# Fitting a nanobody to a helical surface

Exposed helices pose a mixed chemical problem. Their nonpolar side chains offer surface to bury, but charged groups lie close by, and backbone left unpaired at the helix ends needs hydrogen bonds from either water or a binder. Our example is a putative gamma-glutamylcyclotransferase from Pseudomonadota. Nothing here has been assayed: every structure and every effect on binding is a model's prediction.

Target sequence: MSTYSVFTYGTLQVPVVMHAVTGKELKPVAATLVGYQCFKFREKTFPGIIKNSTCTIDGMLYRNIDQQTLERIDQFEDVAYERCMLDVQVGDKTEQAFVYVTRDEYRKWLSDEEWDLVEFEREHLEKYLKRIAGL

Starting nanobody: QVQLQESGGGLVQAGGSLRLSCAASGTISDIIAMGWYRQAPGKEREFVATILIESFALYADSVKGRFTISRDNAKNTVYLQMNSLKPEDTAVYYCAVRIFDGGFKLYWGQGTQVTVSS

Predicted structure:
């Protein structure tokens, strides 16, 4: 069976969020995505990314994702994102991974506020988990 | 099919302790979350605690510091250790389990009575 890699820059970087979406306790490695900038969606607690050649995003790379798990992530990311195959940096090496990039028609819903993982974990994570885990 | 077996309820004096258990059996796929809700007479069902992974549990404010939720993945069992019990903790306690099974599915237990006397 084929396996895939997925780079995450938003809420799926949090291990318990990835578990809530996939049912798996996956262990990522730190990675970066060059040429993109991460913004918060207006009135939301989650982000989207758009191209910006002067920017780099820190995130997490999940390797060895099976087809079922990828489908669960696809269902979670929903309509605002397009899954793209992009190069990500892991230390000195380049690896290809799927990345969920904001669709053009949804760019107008992005704010000019950069998304902050620490703020999300501190202020929004509990409500977010209750909503997506359905408890 | 998933069945939930709750145990550990009963009558206890204020300040005492109880430990609730809920074992999931049947065709079990990936378990997303296990938790407890409670319902006192004449009140709406309210959240008590949930555990998603060993290192991440959520609690209602009214029980923080007194109740501890844990899970044993090998047994597909969730536990609720209830300490420093108060009369206002009196309720039927319901186990809830969310399982990924072709989609997200939520299963409820039949409930176990906890009565805390003053």
């Amino acid at each position: 069976m084929s396996t895939y890699s997925v780079f995450t820059y938003g809420t799926l970087q949090v291990p318990v969020v990835m578990h809530a979406v996939t049912g798996k306790e996956l262990k990522p490695v730190a990675a970066t995505l060059v040429g993109y900038q991460c913004f918060k969606f207006r009135e939301k607690t989650f982000p989207g990314i758009i191209k910006n050649s002067t920017c780099t995003i820190d995130g997490m790379l999940y390797r060895n994702i099976d087809q079922q798990t990828l489908e669960r992530i696809d269902q979670f990311e929903d309509v605002a994102y397009e899954r793209c195959m992009l190069d990500v940096q892991v230390g000195d090496k380049t690896e290809q991974a799927f990345v969920y990039v904001t669709r053009d028609e949804y760019r107008k819903w992005l704010s000019d506020e950069e998304w902050d993982l620490v703020e999300f974990e501190r202020e929004h994570l509990e409500k977010y988990l209750k909503r997506i885990a359905g408890l | 099919q998933v069945q939930l077996q709750e145990s550990g309820g009963g009558l206890v004096q204020a300040g005492g302790s109880l430990r609730l258990s809920c074992a999931a059996s049947g065709t079990i796929s990936d378990i997303i979350a296990m938790g407890w809700y409670r319902q006192a007479p004449g009140k709406e069902r309210e959240f008590v605690a949930t555990i998603l992974i060993e290192s991440f549990a959520l609690y209602a404010d009214s029980v923080k510091g007194r109740f501890t939720i844990s899970r044993d993945n090998a047994k597909n069992t969730v536990y609720l250790q209830m300490n420093s019990l108060k009369p206002e903790d009196t309720a039927v306690y319901y186990c809830a389990v969310r399982i990924f099974d072709g989609g997200f599915k939520l299963y409820w237990g039949q409930g176990t009575q906890v009565t805390v006397s003053s």

Numbering runs sequentially along each chain and follows no antibody scheme. The site joins the target's stretch from Val16 to Glu25, the helix bearing Arg72 and Gln75, and the C-terminal segment from Leu125 to Leu135. At the start, the binder's CDR1 supplies salt bridges, CDR2 covers much of the nonpolar surface, CDR3 reaches target Arg72 and Ala133, and the framework helps hold target Leu135. Every replacement is in the binder, and each mutant is compared with the current lead, initially the starting nanobody.

## 1. I53V

The computation for I53V gives weaker binding to the target. Ile53, in CDR2, rests against target Val16, His19 and Glu25. Valine keeps the branching but is one carbon shorter, so it may fall short of that surface. The mutant has no reliable pose in which to check this.

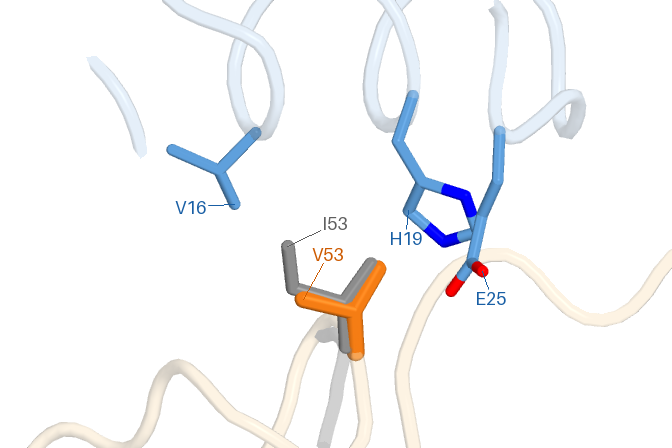
I53V laid onto the earlier pose near target Val16, His19 and Glu25, with the old side chain gray, the new one orange and target residues blue. Here and below, any dashes link polar atoms that lie close in one sampled model; the text goes by what most predictions agree on, which may be fewer bonds.

## 2. A33S

Next comes A33S. The predicted outcome is a loss of affinity. The methyl of Ala33, in CDR1, touches target Leu135. Serine adds a hydroxyl, which a leucine side chain cannot compensate for lost water. That is a plausible cost, although the model cannot place this mutant with confidence.

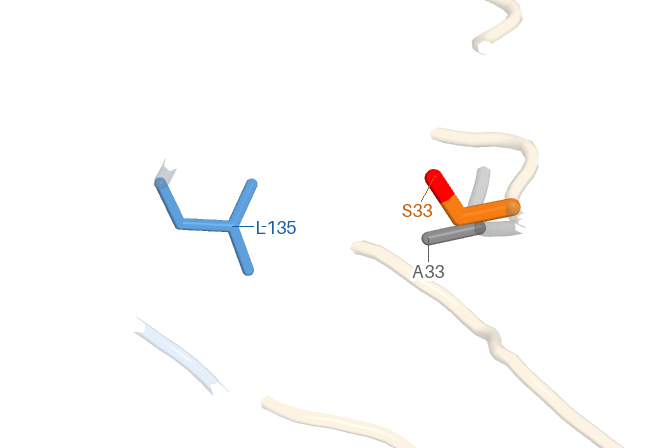
A33S beside target Leu135.

## 3. L52K

For the L52K variant, the predicted verdict is detrimental. Leu52, in CDR2, lies on target Val16 and Ala20 while its backbone hydrogen-bonds to target His19. No dependable pose emerges with lysine, whose long, charged side chain probably suits this nonpolar patch poorly.

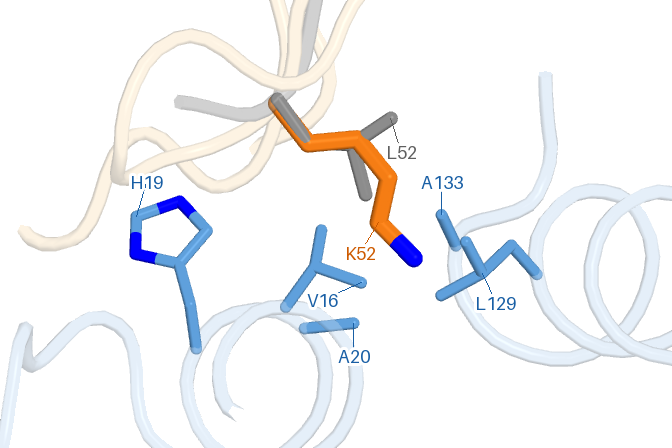
L52K laid onto the earlier pose, among target Val16, His19, Ala20, Leu129 and Ala133.

## 4. A33P

A33P is computed to bind more weakly. Proline could in principle preserve alanine's nonpolar contact with target Leu135, but it removes a backbone NH and restricts the chain's conformation. Either bulk or distortion might explain why the binding arrangement becomes uncertain.

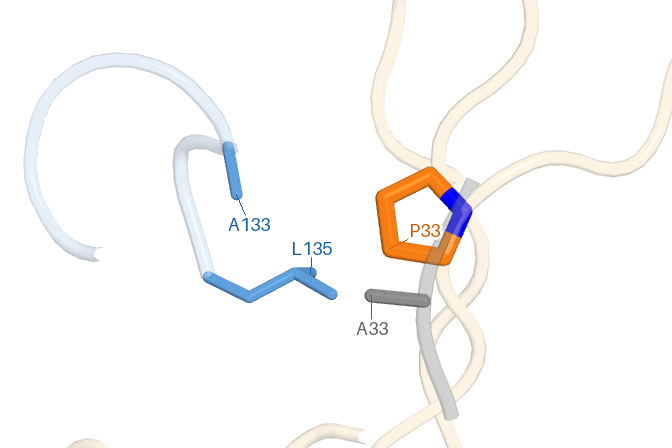
A33P near target Ala133 and Leu135.

## 5. A33V

With A33V, the prediction is a loss of affinity, again without a trustworthy pose. Valine is nonpolar and keeps the backbone NH, so polarity and proline's rigidity cannot be the whole story at position 33. All three replacements are larger than alanine, which suggests little spare room beside target Leu135.

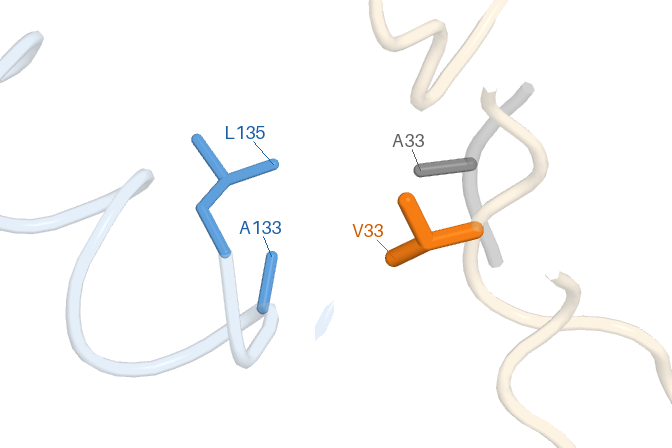
A33V next to target Ala133 and Leu135.

## 6. L52H + F100Q

The pair L52H + F100Q is predicted to be detrimental. Histidine puts a polar ring where Leu52 meets target Val16 and Ala20. In CDR3, glutamine removes the aromatic face that Phe100 presents to target Arg72. The complex is too uncertain to inspect, and either replacement could be responsible. The starting design remains the current lead.

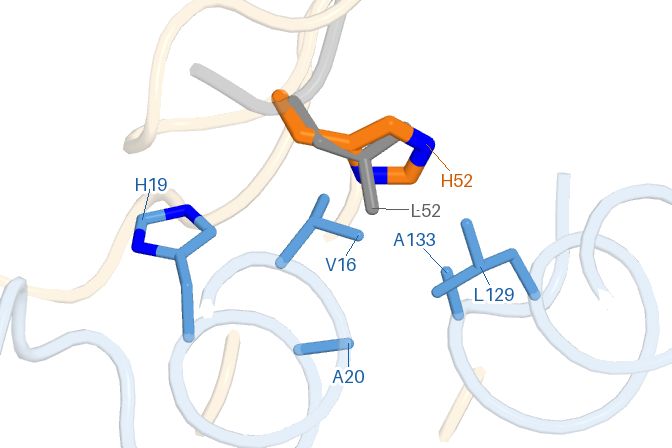
L52H laid onto the earlier pose, with target Val16, His19, Ala20, Leu129 and Ala133.

## 7. F56Y

The computation for F56Y gives tighter binding. In CDR2, Tyr56 covers the same target residues as Phe56: Val16, Leu125 and Leu129. The ring thus continues to span two helices. Its hydroxyl may suit the wet edge of the patch, but the unchanged contacts do not explain the gain. This mutant becomes the current lead.

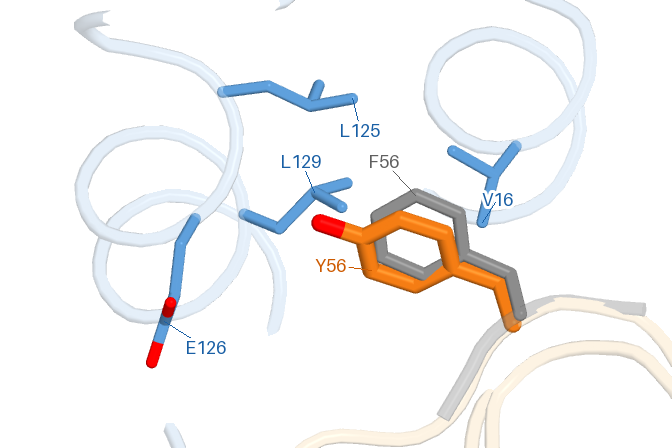
F56Y with target Val16, Leu125, Glu126 and Leu129.

## 8. L58I + F100W

Now take L58I + F100W. The predicted outcome is a large gain of affinity. Ile58, in CDR2, keeps leucine's contacts with target Glu126 and Lys130 and adds Leu129. Trp100 stays on target Arg72 and extends to Gln75, as its broader ring would allow.

Elsewhere, binder Ala33 and Thr50 gain target Ala133, and binder Leu52 trades target Val16 for Leu129. Binder Asp30 loses its salt bridge to target Lys24, and binder Ile32 its backbone bond to target His19. Better packing may outweigh those losses, but we cannot divide the credit between the replacements. Both enter the current lead.

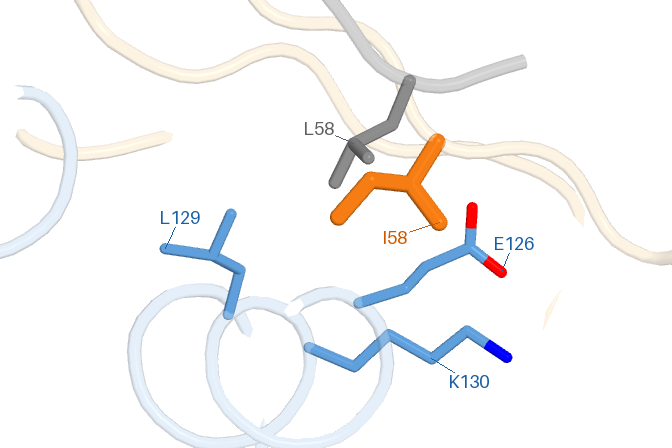
L58I against target Glu126, Leu129 and Lys130.

## 9. R98Y

For R98Y, the predicted verdict is strongly detrimental. In the current lead, Arg98 of CDR3 hydrogen-bonds to the backbone of target Ile132 and touches Ala133. The C-terminal end of a helix exposes carbonyl oxygens, natural partners for arginine. Tyrosine lacks the charge and flexible reach, which may be why no convincing pose is found.

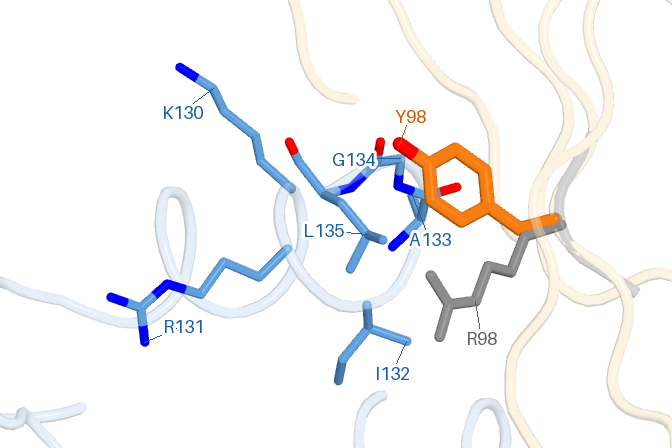
R98Y laid onto the earlier pose, beside target residues Lys130 through Leu135.

## 10. A33M + E54Q

A33M + E54Q is computed to bind far more weakly, and its placement is unresolved. Methionine enlarges binder Ala33, which now touches target Ala133. Glu54, in CDR2, lies against target Val16 and His19 and hydrogen-bonds to the latter, but sits near the like charge of target Glu25. Glutamine should relieve that repulsion, though it may also alter the histidine bond. Crowding at position 33 would fit earlier results, but neither replacement is isolated.

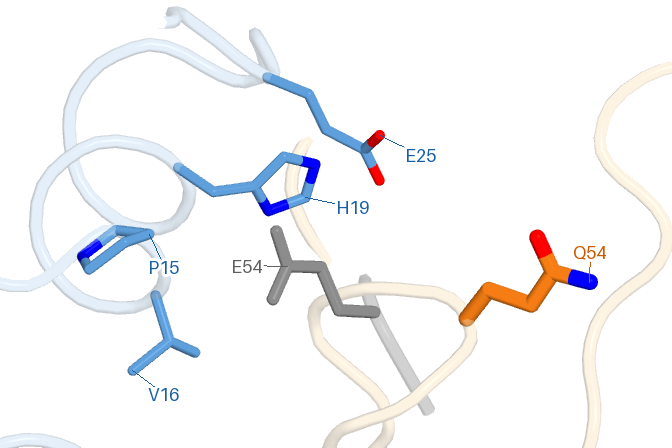
E54Q near target Pro15, Val16, His19 and Glu25.

## 11. D30S

For D30S, the model predicts a loss of affinity. Asp30, in CDR1, forms a salt bridge with target Arg72, whereas Ser30 hydrogen-bonds to the backbone of target Val21 in a shifted pose. Binder Leu52 gains target Ala20, Ile132 and Ala133, but binder Phe47, Thr50 and Glu54 lose interactions with target Lys130, Ala133 and His19, respectively. A neutral hydrogen bond appears to be an inadequate substitute for the charge pair.

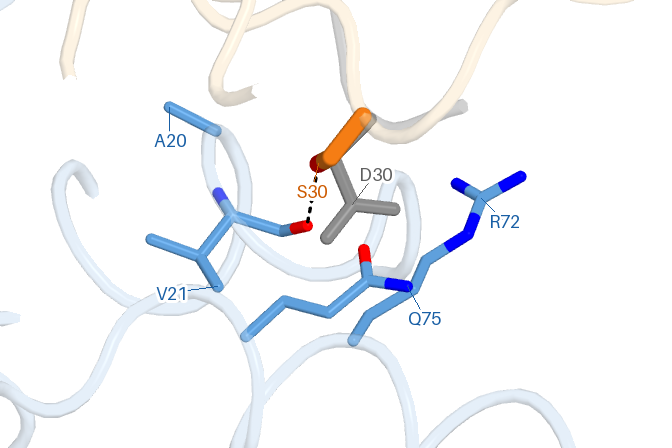
D30S with the old binder laid onto the new pose, near target Ala20, Val21, Arg72 and Gln75.

## 12. L52W + E54V

The L52W + E54V variant is predicted to be strongly detrimental. Tryptophan brings a much larger group to where binder Leu52 meets target Leu129, and valine cannot make the side-chain hydrogen bond from binder Glu54 to target His19. Crowding and the missing bond are both candidates, and without a credible pose neither can be confirmed.

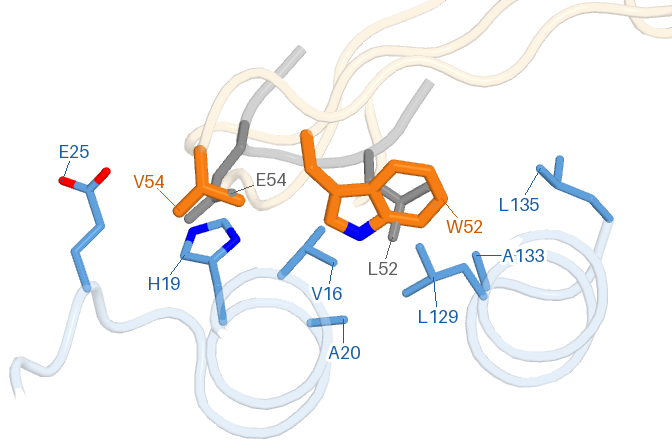
L52W + E54V among target Val16, His19, Ala20, Glu25, Leu129 and Ala133.

## 13. Y56F + G103N

The computation for Y56F + G103N gives much weaker binding. Phe56 retains tyrosine's contacts with target Val16 and Leu129. In CDR3, Gly103 only grazes target Gln75, while Asn103 hydrogen-bonds to it. Binder Thr50 loses target Ala133.

These contacts hardly explain so large a decline. Undoing the favorable replacement in mutant 7 probably contributes, and losing glycine's flexibility might too. A new hydrogen bond does not guarantee a better design.

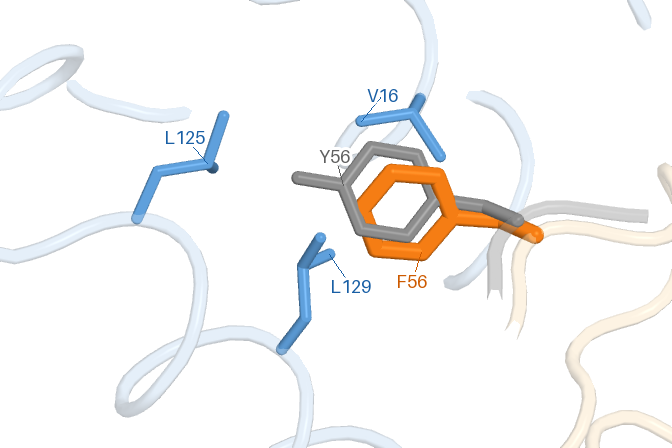
Y56F against target Val16, Leu125 and Leu129.

## 14. R98L

Next is R98L. The predicted outcome is a large loss of affinity, with no well-defined complex. Leucine might imitate the packing of binder Arg98 on target Ala133, but its side chain cannot hydrogen-bond to the backbone of target Ile132. Since tyrosine also fares badly, the guanidinium group is probably what matters here.

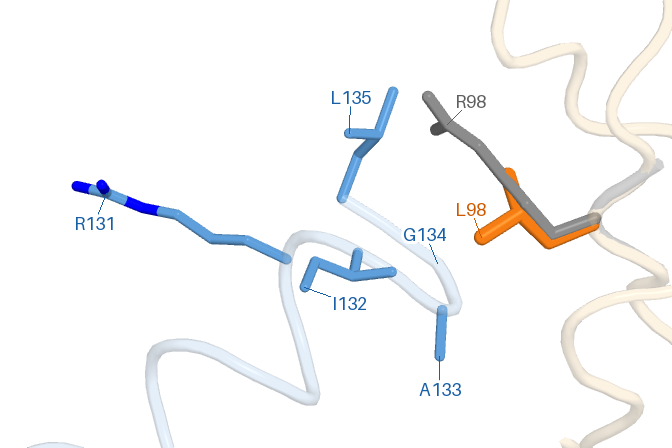
R98L laid onto the earlier pose, beside target residues Arg131 through Leu135.

## 15. A33W + I58R

For A33W + I58R, the predicted verdict is strongly detrimental. The pose shifts. Where Ala33 touches target Ala133, Trp33 hydrogen-bonds to that residue's backbone and leans on target Leu135. Arg58 also meets Leu135, but gives up isoleucine's packing on target Glu126, Leu129 and Lys130 and brings its positive charge close to that lysine.

Binder Asp30 regains its salt bridge to target Lys24, among other recovered contacts, while binder Phe47, Thr50 and Leu52 lose packing on the target's last helix. Bulk and repulsion could each be displacing the nanobody.

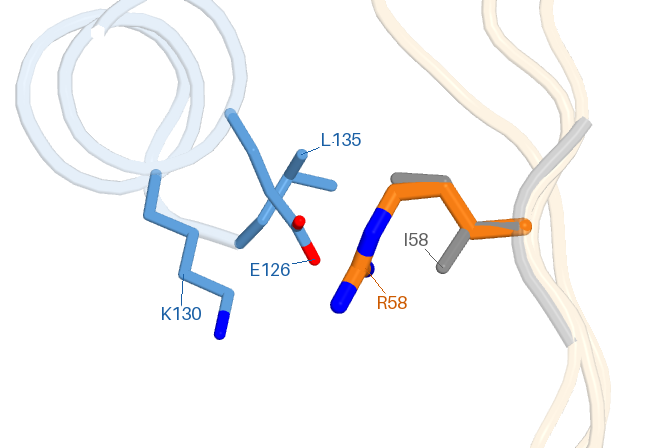
I58R with the old binder laid onto the new pose, near target Glu126, Lys130 and Leu135.

## 16. F104R

F104R is computed to bind more tightly. Phe104, in CDR3, rests on target Gln75 and Phe76. Arg104 instead hydrogen-bonds to the backbones of target Ala20, Val21 and Ile132, bridging two helix ends. Its several donors probably suit their exposed carbonyls.

The pose shifts here too. Binder Asp30 gains packing on target Gly23 and Lys24 and a salt bridge to the lysine, while binder Ala33 and Thr50 leave target Ala133 and binder Phe47 leaves target Lys130. Arg104 joins the current lead.

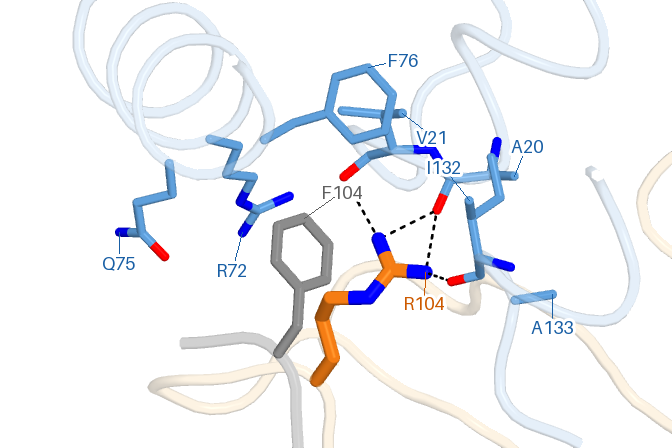
F104R among target Ala20, Val21, Arg72, Gln75, Phe76 and Ile132.

## 17. Y56D

With Y56D, the prediction is a large loss of affinity. Binder Tyr56 spans target Val16, Leu125 and Leu129, but aspartate reaches only Val16. Although binder Ile58 picks up target Leu129, the backbones of binder Ile32 and Leu52 lose their bonds to target His19, and binder Ile53 loses target Glu25. A short, charged group evidently covers this greasy patch poorly, and the disturbance seems to spread.

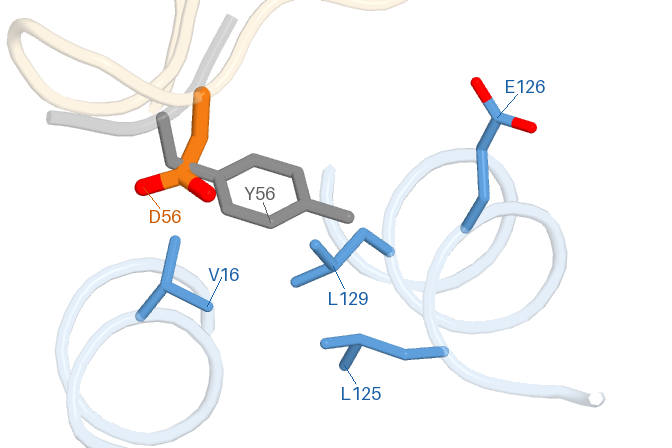
Y56D with target Val16, Leu125, Glu126 and Leu129.

## 18. L52V

The L52V variant is predicted to be beneficial. Val52 keeps leucine's contacts with target Val16 and Ala20 and its backbone bond to His19, and now packs against that histidine as well. Binder Phe47 regains target Lys130, and binder Ala96 gains target Leu135. The hydrogen bond to the Leu135 backbone passes from binder Tyr37 to Thr50, while binder Ile53 loses target Glu25.

A compact nonpolar side chain may let the surfaces settle together, consistent with the poorer predictions for mutants carrying lysine, histidine or tryptophan here. Val52 is kept.

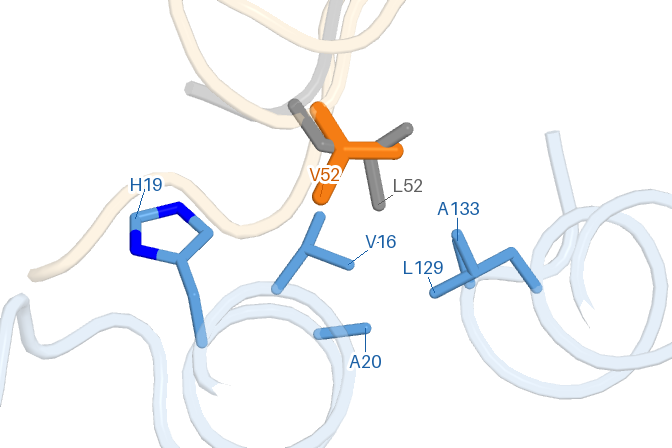
L52V among target Val16, His19, Ala20, Leu129 and Ala133.

## What the target asks of a binder

The best design overall carries L52V + F56Y + L58I + F100W + F104R. It is predicted to bind far better than the start, and its interface is modelled with confidence.

Final nanobody: QVQLQESGGGLVQAGGSLRLSCAASGTISDIIAMGWYRQAPGKEREFVATIVIESYAIYADSVKGRFTISRDNAKNTVYLQMNSLKPEDTAVYYCAVRIWDGGRKLYWGQGTQVTVSS

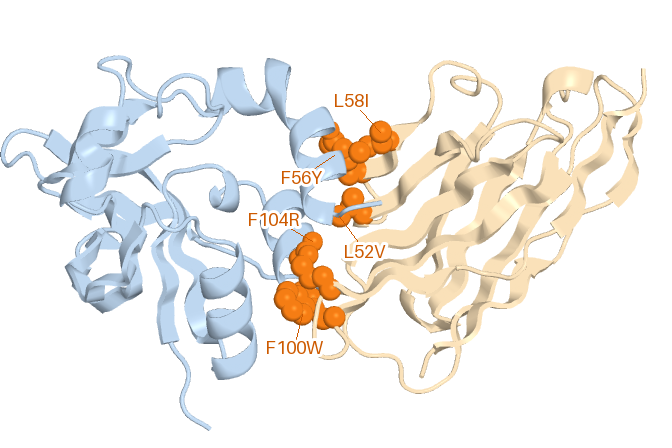
The final complex, with the target pale blue, the binder pale orange and side chains that differ from the start as orange spheres.

The predictions favor closely fitted nonpolar groups in CDR2: compact Val52 and the longer Ile53 against target Val16 and His19, and aromatic Tyr56 across target Val16, Leu125 and Leu129. Binder Ile58, on target Glu126 and Lys130, and Trp100, on target Thr22 and Arg72, are supported only as a pair. Alanine is preferred at binder position 33, where it joins Tyr37, Thr50 and Ala96 around target Leu135.

They also favor charges with specific partners. Binder Asp30 pairs with target Lys24 and Arg72. Binder Arg98 bonds to the backbone of target Ala133 and Gly134, and binder Arg104 to that of target Ala20, Val21 and Ile132.

The modelled results argue against enlarging binder residue 33, shortening 53, putting charge at 52 or 56, or giving up Asp30 or Arg98. Bulky rings at 52 and a positive charge at 58 also look unfavorable, although each appears only alongside another replacement.